# Fitting an antibody to the helix, strands and loops of RelE

The surface this antibody covers on RelE, the toxin of the RelE/RelB toxin-antitoxin system from Pseudomonadota, has two characters. One side is a helix and a neighboring strand with exposed aromatic side chains. The other is a stretch of strands and loops rich in arginine, lysine and glycine.

RelE sequence: MLTTITELPEYIKRADSLLTDFERRAVIDYLAEHPLAGDVMEGTGGIRKLRWGRGSKGKSGGVRVIYYYHDQRIPLYLLTMFGKGERANLSKADRNALSRLVSILVRTALEVNHG

Starting antibody Fv: VH: QVQLVQSGAEVKKPGASVKVSCKGSGYKIKWDAIHWVRQAPGQRLEWIGEIFAAYGSTKYNQKFKGRVTLTVDISASTAYMELSSLRSEDTAVYYCARDSDPVSDRYDLEIWGQGTLVTVSS VL: DVVMTQSPLSLPVTPGEPASISCRSSQSLEDSDGNSLLNWYLQKPGQSPQLLIYGASNRESGVPDRFSGSGSGTDFTLKISRVEAEDVGVYYCMQDGEDTATFGQGTKVEIK

Predicted starting complex, target first:
């Protein structure tokens, strides 16, 4: 059974800015095959950072993909993205905000599937 | 078990071309970066270039610019290095190696092929 | 191009004694996450190279704990706490950063 992947609005905005259409598909295909590949970000309740170190412009075109994967019952949520040289990590405030968003998304998805 | 298996030894004349293959055994190479490295007799390791299989994107050592072409056949799980306009100084063992963490910016070569001897003699 | 310089180039050792190999780069090998893009390889006689240390200090799976790597920026060191007969071969440092990859000259370790 394939993992469903849902792109959130902030992810779409960032991906349009940072990646080509081909690169966007490659990230999605990779995470569909390896949903646990990203490292869990401390203090986020399971939000992951994938270091995508390759772009069409070589290694300098890399990005960091911020996503959440629980299991196959709910979608893998693509939350946001930033460029390799843009920042080392998300702020604590950003991580807390994303954690709250994920809690809502998971609860909503589980209630729909239950119902 | 995961392996990189290279094509057999080649003997070539100056001015010819050689194409060495590197087949991933026991896995698919789609998400690998495949590097090519050579070693002339008694000499140090010399990096030739790399190809990221998913994109087909390449980087080359400037020393080989215009003479080397790296390609990948994802469906066959095989990478290729073609070196043209061969000279006697191109006599070396040619290795392929994979970056086993293919999308991270942690660049290490944990799996190496067995090497392919290319001899260029007049 | 990044130049990688190893010393010594030849290192005869007595079994059971420590060994140390230096690697210096012409520019910093730190990435934006603070990781060192430096690896160590061993090529035993007649064999393909094998990875020992990645990210300057991390031992690859299956590598004995007598091998350790250290350093940052432009200066790196590989140490063998107690050399064994199976450790003979040529040790290479390698950078694989943003641009091209470069090997050091190699350090030949021999039992004397």
């Amino acid at each position: 059974m394939l993992t469903t992947i849902t792109e959130l609005p902030e992810y779409i905005k960032r991906a349009d800015s940072l990646l080509t259409d081909f690169e966007r598909r490659a990230v999605i295909d990779y995470l569909a095959e390896h949903p646990l590949a990203g490292d869990v970000m401390e203090g986020t309740g399971g939000i992951r950072k994938l270091r995508w170190g390759r772009g069409s412009k070589g290694k300098s075109g890399g990005v960091r993909v911020i996503y959440y994967y629980h299991d196959q019952r709910i979608p893998l949520y693509l939350l946001t993205m930033f460029g390799k040289g843009e920042r080392a990590n998300l702020s604590k405030a950003d991580r807390n905000a994303l954690s709250r968003l994920v809690s809502i998304l998971v609860r909503t998805a589980l209630e729909v599937n239950h119902g | 078990q995961v392996q990189l298996v290279q094509s057999g030894a080649e003997v070539k004349k100056p001015g010819a071309s050689v194409k060495v293959s590197c087949k991933g055994s026991g896995y698919k190479i789609k998400w690998d970066a495949i590097h090519w490295v050579r070693q002339a007799p008694g000499q140090r390791l010399e990096w030739i270039g790399e190809i990221f299989a998913a994109y087909g994107s390449t980087k080359y050592n400037q020393k080989f610019k215009g003479r080397v072409t790296l390609t990948v056949d994802i469906s066959a799980s095989t990478a290729y290095m073609e070196l043209s306009s061969l000279r006697s100084e191109d006599t070396a063992v040619y290795y392929c190696a994979r970056d086993s963490d293919p999308v991270s910016d942690r660049y290490d070569l944990e799996i190496w092929g067995q090497g392919t001897l290319v001899t260029v003699s007049s | 191009d990044v130049v990688m310089t190893q010393s010594p180039l030849s290192l005869p050792v007595t079994p059971g004694e420590p060994a140390s190999i230096s690697c210096r780069s012409s520019q910093s090998l730190e990435d934006s996450d603070g990781n060192s893009l430096l690896n160590w390889y061993l090529q035993k006689p007649g064999q393909s190279p094998q990875l020992l240390i990645y990210g300057a200090s991390n031992r690859e799976s299956g590598v004995p704990d007598r091998f350790s790597g250290s350093g940052s920026g432009t200066d790196f060191t590989l140490k063998i706490s107690r050399v064994e007969a199976e450790d003979v071969g040529v040790y290479y440092c390698m950078q694989d950063g943003e641009d091209t990859a470069t090997f050091g000259q190699g350090t030949k370790v021999e039992i004397k």

The structures here are computed, and every effect on binding comes from a calculation rather than an experiment. Antibody residues carry the prefix HC (heavy chain) or LC (light chain), and residues without a prefix are RelE's. Numbering runs sequentially along each chain. Each design is compared with the working design, the best one so far.

## CDR-H3 and the CDR1 loops

Design 1: is there any predicted binding benefit from HC P102F? This CDR-H3 proline only grazes RelE's R54.

Prediction: yes, a benefit, and the mutation enters the working design. The phenylalanine lies against Y30, W52 and R54, and its backbone hydrogen-bonds to the backbone of G53, while HC V103 loses touch with W52. The gain probably reflects both a ring that suits this aromatic patch and a backbone freed from proline's constraints.

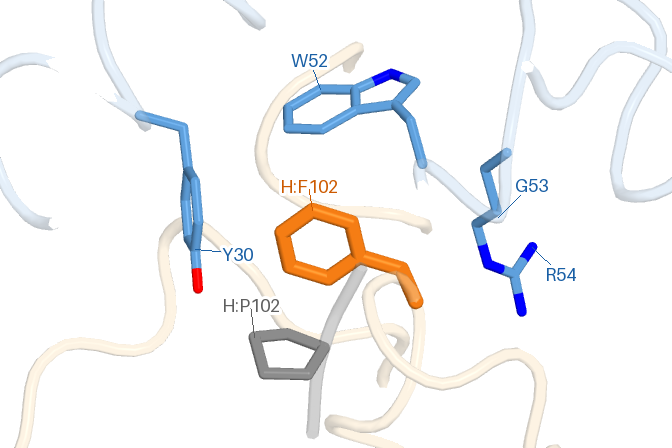
HC P102F, with the old side chain in gray, the new one in orange, and RelE's Y30, W52, G53 and R54 in blue. These views use one predicted model apiece and draw its polar contacts as dashes; a bond that most other predictions lack is treated as absent in the text.

Design 2:, what does HC D32Y + LC D33T do to binding? HC D32 has no lasting contact with RelE, while LC D33 forms a salt bridge with R64.

Prediction: positive, so both mutations stay. LC T33 rests against K84 in place of that salt bridge, and HC Y32 still finds no steady partner. These contacts don't explain the gain, and neither mutation can be credited alone.

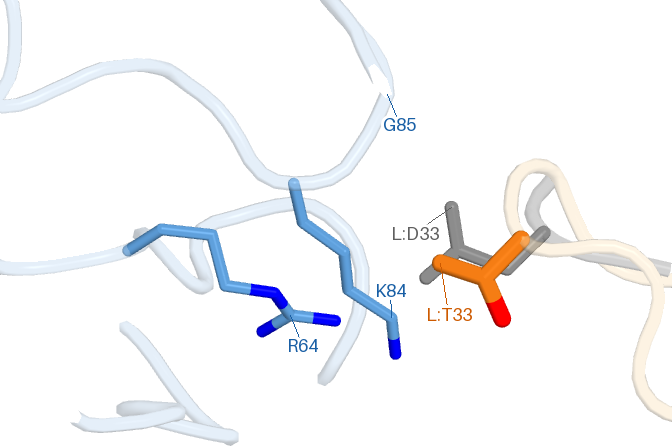
LC D33T beside RelE's R64, K84 and G85.

## Around RelE's R54 loop

Design 3: is HC E50N + HC F52T expected to hold RelE more firmly than the working design does? Both CDR-H2 residues meet R54, the glutamate through a salt bridge and the phenylalanine through packing.

Prediction: no, far less firmly. The model finds no reliable placement for the antibody, so there are no new contacts to read. Arginine pairs well with a carboxylate and an aromatic face, and removing both plausibly leaves R54 poorly held.

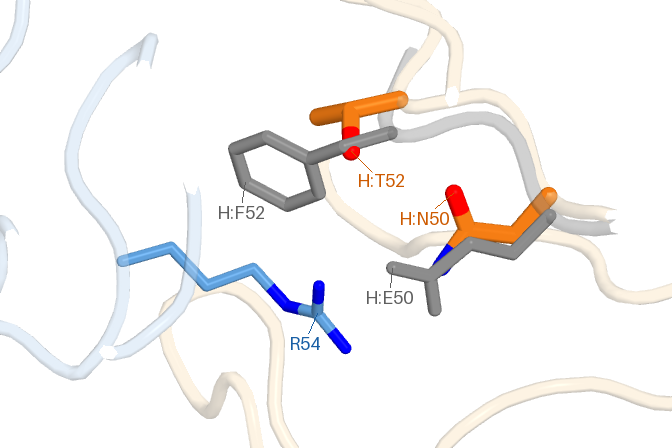
HC E50N + HC F52T laid onto the earlier design's pose, next to RelE's R54.

Design 4: what would you expect from HC Y55M + HC D105N? HC Y55 touches F22, E23, G55 and S56, and hydrogen-bonds to W52 and the R54 backbone. HC D105 forms salt bridges with R51 and R64.

Prediction: expect much weaker binding. The complex has no dependable geometry. Methionine lacks the tyrosine's ring and hydroxyl, and asparagine lacks the aspartate's charge. Either loss could be responsible.

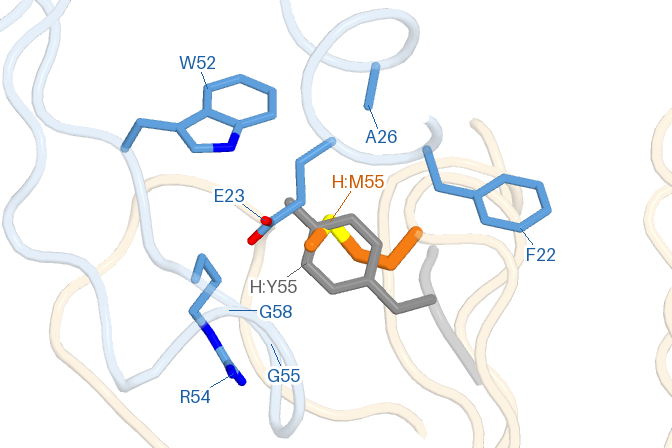
HC Y55M among RelE's F22, E23, W52, R54 and G55.

Design 5: does modelled binding gain anything from HC Y107L + LC T33E? HC Y107 lies along K59 and hydrogen-bonds to K84 and the G53 backbone. LC T33 also touches K84.

Prediction: nothing, as the pair is a serious liability. LC E33 forms a salt bridge with R64 and contacts K84 and G85, but HC L107 merely brushes R54. Elsewhere, HC K30 pairs with RelE's E33, while HC Y55 loses its hydrogen bonds and HC W31 leaves W52. The new charge pairs apparently cannot make up for the lost hydrogen bonding and packing.

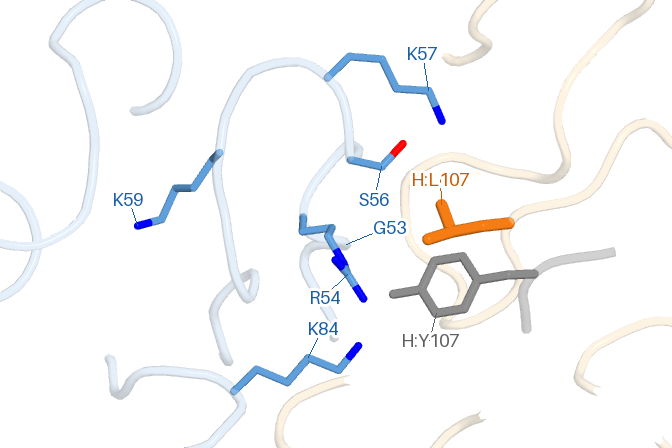
HC Y107L near RelE's G53, R54, K59 and K84.

## The helix face and the basic patch

Design 6: what is the effect of HC A54L on binding? This CDR-H2 alanine scarcely reaches F22 on the RelE helix.

Prediction: positive, and the mutation is carried forward. Leucine settles against F22 and A26, although HC W31 loses contact with A26 and W52. The longer nonpolar side chain likely covers a hydrophobic spot that alanine leaves open.

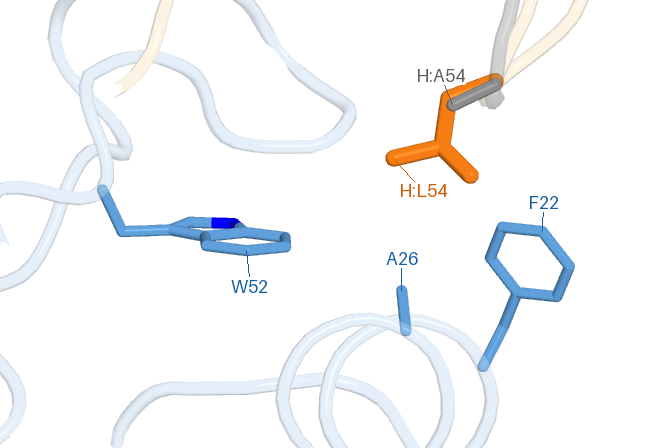
HC A54L with RelE's F22, A26 and W52.

Design 7: is RelE predicted to be bound more firmly after HC F102P + HC D105P? HC F102 contacts W52 and R54 and hydrogen-bonds to G53, backbone to backbone. HC D105 leans on R51 and pairs with the charges of R51 and R64.

Prediction: no, much less firmly, with no trustworthy bound structure. The first mutation undoes the gain of design 1. The second removes a negative charge and may also distort CDR-H3, though its share of the damage is unknown.

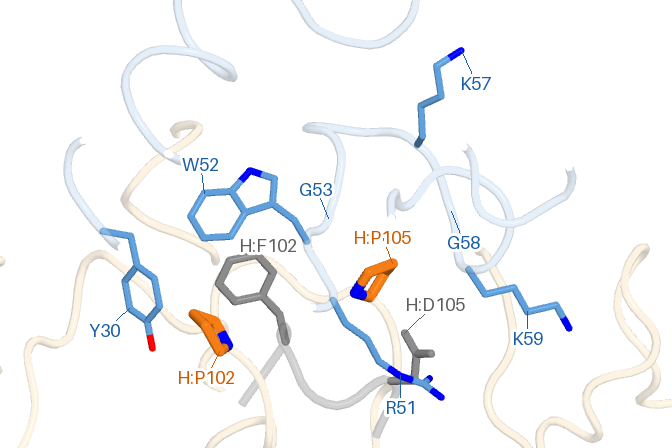
HC F102P + HC D105P facing RelE's Y30, R51, W52 and G53.

Design 8: what should happen if LC E98S is tried against RelE? This CDR-L3 glutamate sits against G58, K59 and S60, with hydrogen bonds to the backbone of K59 and S60.

Prediction: expect roughly unchanged binding, so the working design keeps its glutamate. Serine makes only glancing contact with K59. The lost contacts seem to be worth little, perhaps because water serves this loop about as well.

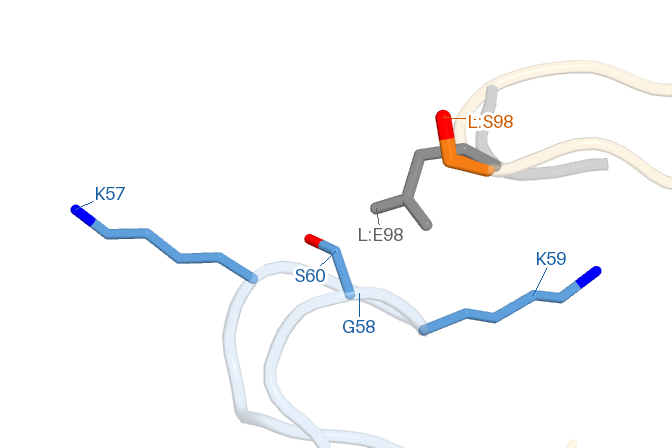
LC E98S along RelE's K57, G58, K59 and S60.

Design 9: any computed binding benefit from HC Y55V + LC D96I? HC Y55 spans F22 and E23 on the helix and R54 through S56 in the loop, hydrogen-bonding to W52 and the R54 backbone. LC D96 holds K59 by a salt bridge and through its own backbone.

Prediction: none, and the cost is large. No convincing complex emerges. Valine is short and has no hydroxyl, and isoleucine offers lysine no opposite charge, so either or both may be at fault.

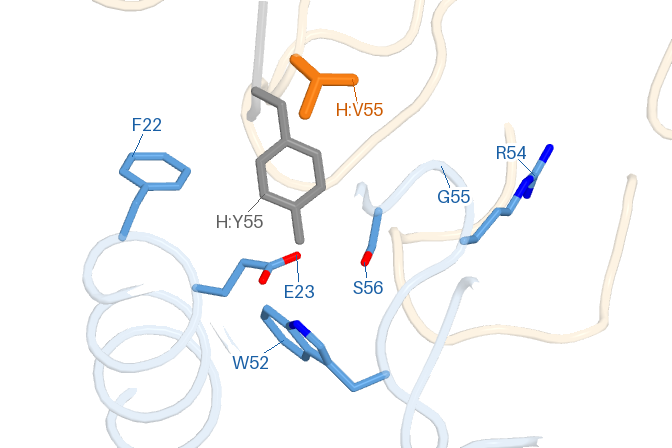
HC Y55V with RelE's F22, E23, W52, R54 and S56.

Design 10:, how does HC L54D affect binding? The leucine covers F22 and A26.

Prediction: negative, and strongly so. The model cannot dock the antibody with any certainty. Burying a charge against nonpolar residues is costly, which would explain why aspartate fares so poorly at a spot where leucine ranks above alanine.

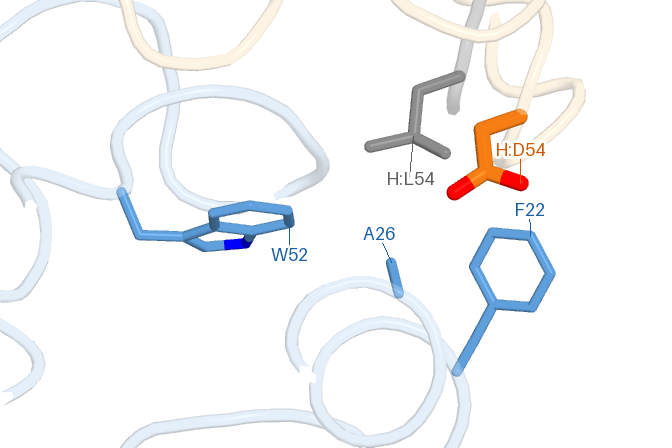
HC L54D opposite RelE's F22, A26 and W52.

Design 11: is HC Y55V + HC Y107H expected to leave RelE more firmly bound? HC Y55 sits between helix and loop, bonded to W52 and the R54 backbone. HC Y107 lies against R54 and K59 and hydrogen-bonds to K84 and the G53 backbone.

Prediction: no, far less firmly, and the binding mode is unresolved. Histidine is aromatic and polar but shorter than tyrosine, so it may not reach the same partners. HC Y55V also appears in design 9 and could account for much of the loss.

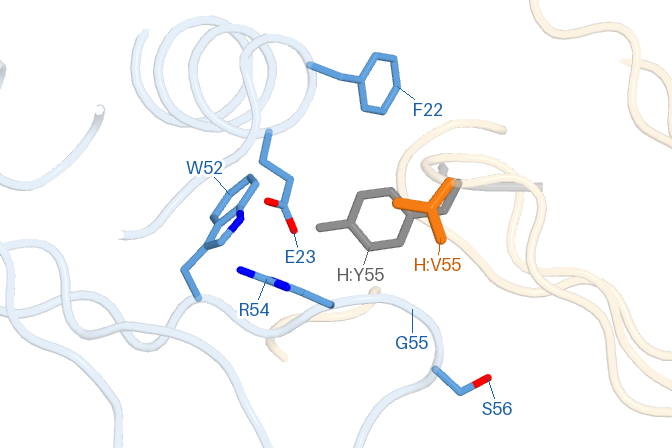
HC Y55V amid RelE's F22, E23, W52, G55 and S56.

## Where RelE's helix meets its strands

Design 12: what would you expect of HC K28Y + HC V103T? HC K28 forms a salt bridge with RelE's E33, and HC V103 nestles against Y30, L50 and W52.

Prediction: probably stronger binding, and both mutations join the working design. HC T103 hydrogen-bonds to Y30 and contacts Y30, L50 and R51, while HC F102 regains Y30. HC Y28 only skims E33. Threonine adds a hydroxyl to a valine-like shape, which is a plausible source of the gain, but neither mutation is tried alone.

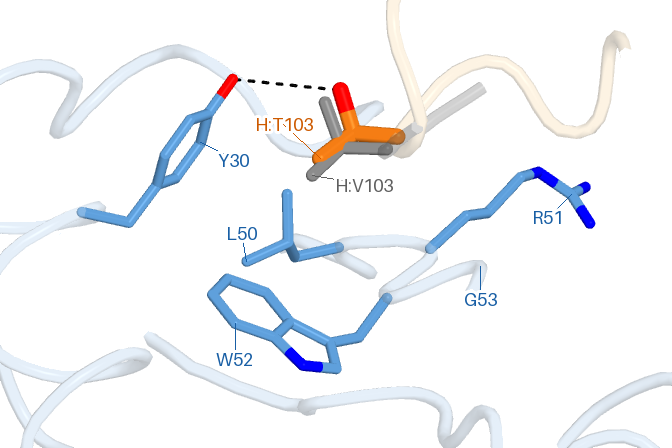
HC V103T against RelE's Y30, L50, R51 and W52.

Design 13: does HC Y55Q + HC D105Q bring any predicted binding benefit? The tyrosine touches F22, E23, G55 and S56 and bonds to W52 and the R54 backbone. The aspartate pairs with R51 and R64.

Prediction: none, it is a major liability. No well-defined complex results. Glutamine can hydrogen-bond but has neither a ring nor a charge, which suggests that polarity alone is insufficient at one or both positions.

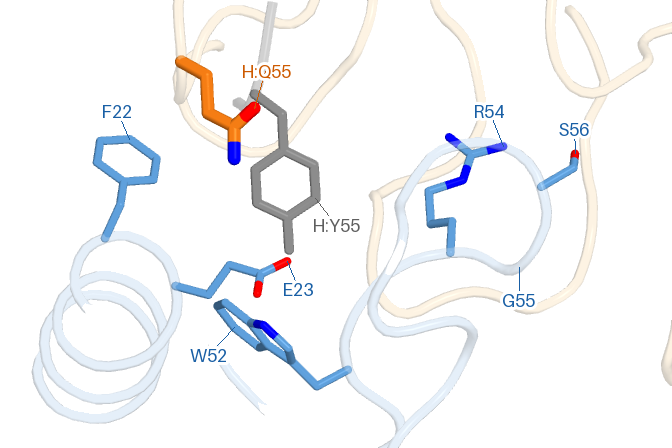
HC Y55Q near RelE's F22, E23, W52, R54 and G55.

Design 14: what, is the effect of HC T103Q on binding? The threonine hydrogen-bonds to Y30 and fits against Y30, L50 and R51.

Prediction: negative, by a wide margin. Glutamine keeps the hydrogen bond and the contacts with Y30 and L50, but neither it nor HC D105 now packs against R51. LC E98 picks up packing with S60. Such modest shifts don't fully explain the drop. Since valine and threonine both fit, the site may need a compact, branched side chain.

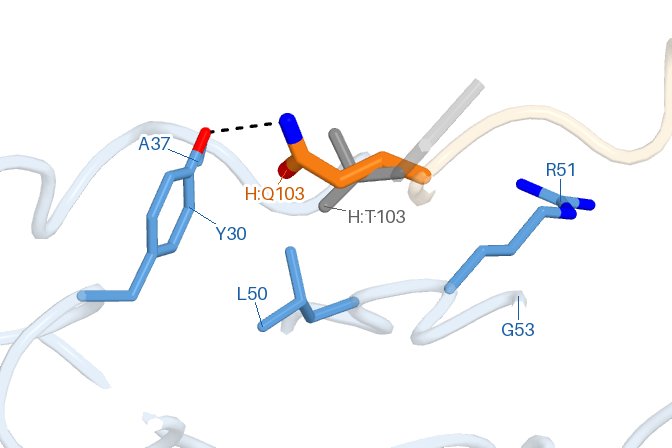
HC T103Q beside RelE's Y30, A37, L50 and R51.

Design 15: is HC F102M + HC Y107W predicted to grip RelE more firmly than the working design? HC F102 contacts Y30, W52 and R54, and HC Y107 contacts R54 and K59. Both hydrogen-bond to the G53 backbone, and the tyrosine also bonds to K84.

Prediction: no, less firmly. HC M102 loses Y30 but keeps the other contacts. HC W107 rests on G53, R54 and K59 without the tyrosine's hydrogen bonds. HC W31 regains W52, but HC D99 loses its salt bridge to R54. Bulk seems to preserve much of the packing while giving up polar interactions, though the two mutations cannot be separated.

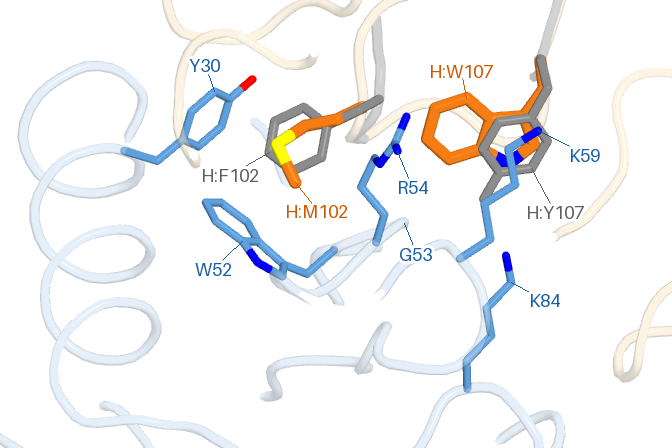
HC F102M + HC Y107W with RelE's Y30, W52, G53, R54, K59 and K84.

## The whole interface

The best overall is design 12, predicted to bind far better than the start, with a confidently modelled interface. It carries HC K28Y + HC D32Y + HC A54L + HC P102F + HC V103T + LC D33T.

Its sequence: VH: QVQLVQSGAEVKKPGASVKVSCKGSGYYIKWYAIHWVRQAPGQRLEWIGEIFALYGSTKYNQKFKGRVTLTVDISASTAYMELSSLRSEDTAVYYCARDSDFTSDRYDLEIWGQGTLVTVSS VL: DVVMTQSPLSLPVTPGEPASISCRSSQSLEDSTGNSLLNWYLQKPGQSPQLLIYGASNRESGVPDRFSGSGSGTDFTLKISRVEAEDVGVYYCMQDGEDTATFGQGTKVEIK

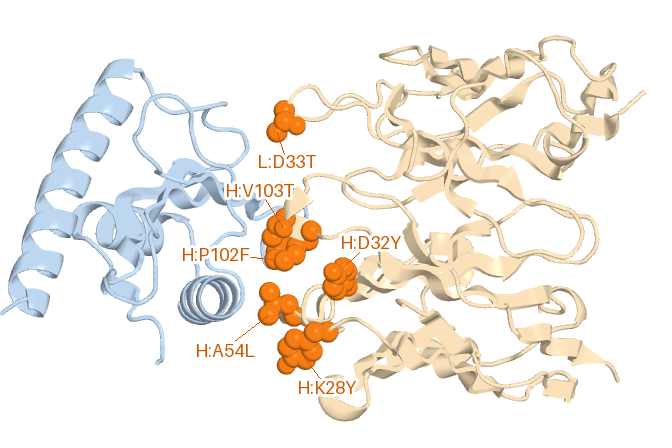
The final complex, with RelE in pale blue, the antibody in pale orange, and side chains that differ from the start as orange spheres.

On RelE's aromatic side, the predictions favor close, largely nonpolar packing: leucine at HC 54 over F22 and A26, phenylalanine at HC 102 against Y30 and W52, and a compact threonine at HC 103 beside Y30. Single mutations support each of these choices.

Around the basic loops and strands, they favor acids and tyrosines. HC E50, HC D99 and the ring of HC F52 surround R54, HC D105 pairs with R51 and R64, and LC D96 meets K59. HC Y55 and HC Y107 combine packing with hydrogen bonds to RelE's backbone. This evidence comes from modelled contacts and paired mutations, so each residue's own weight is less certain. LC 98 tolerates serine as well as glutamate.

The predictions argue against a negative charge at HC 54, proline at HC 102 and a long side chain like glutamine at HC 103. They also disfavor combinations that replace HC Y55 or HC Y107, or that strip the charge from HC E50, HC D105 or LC D96.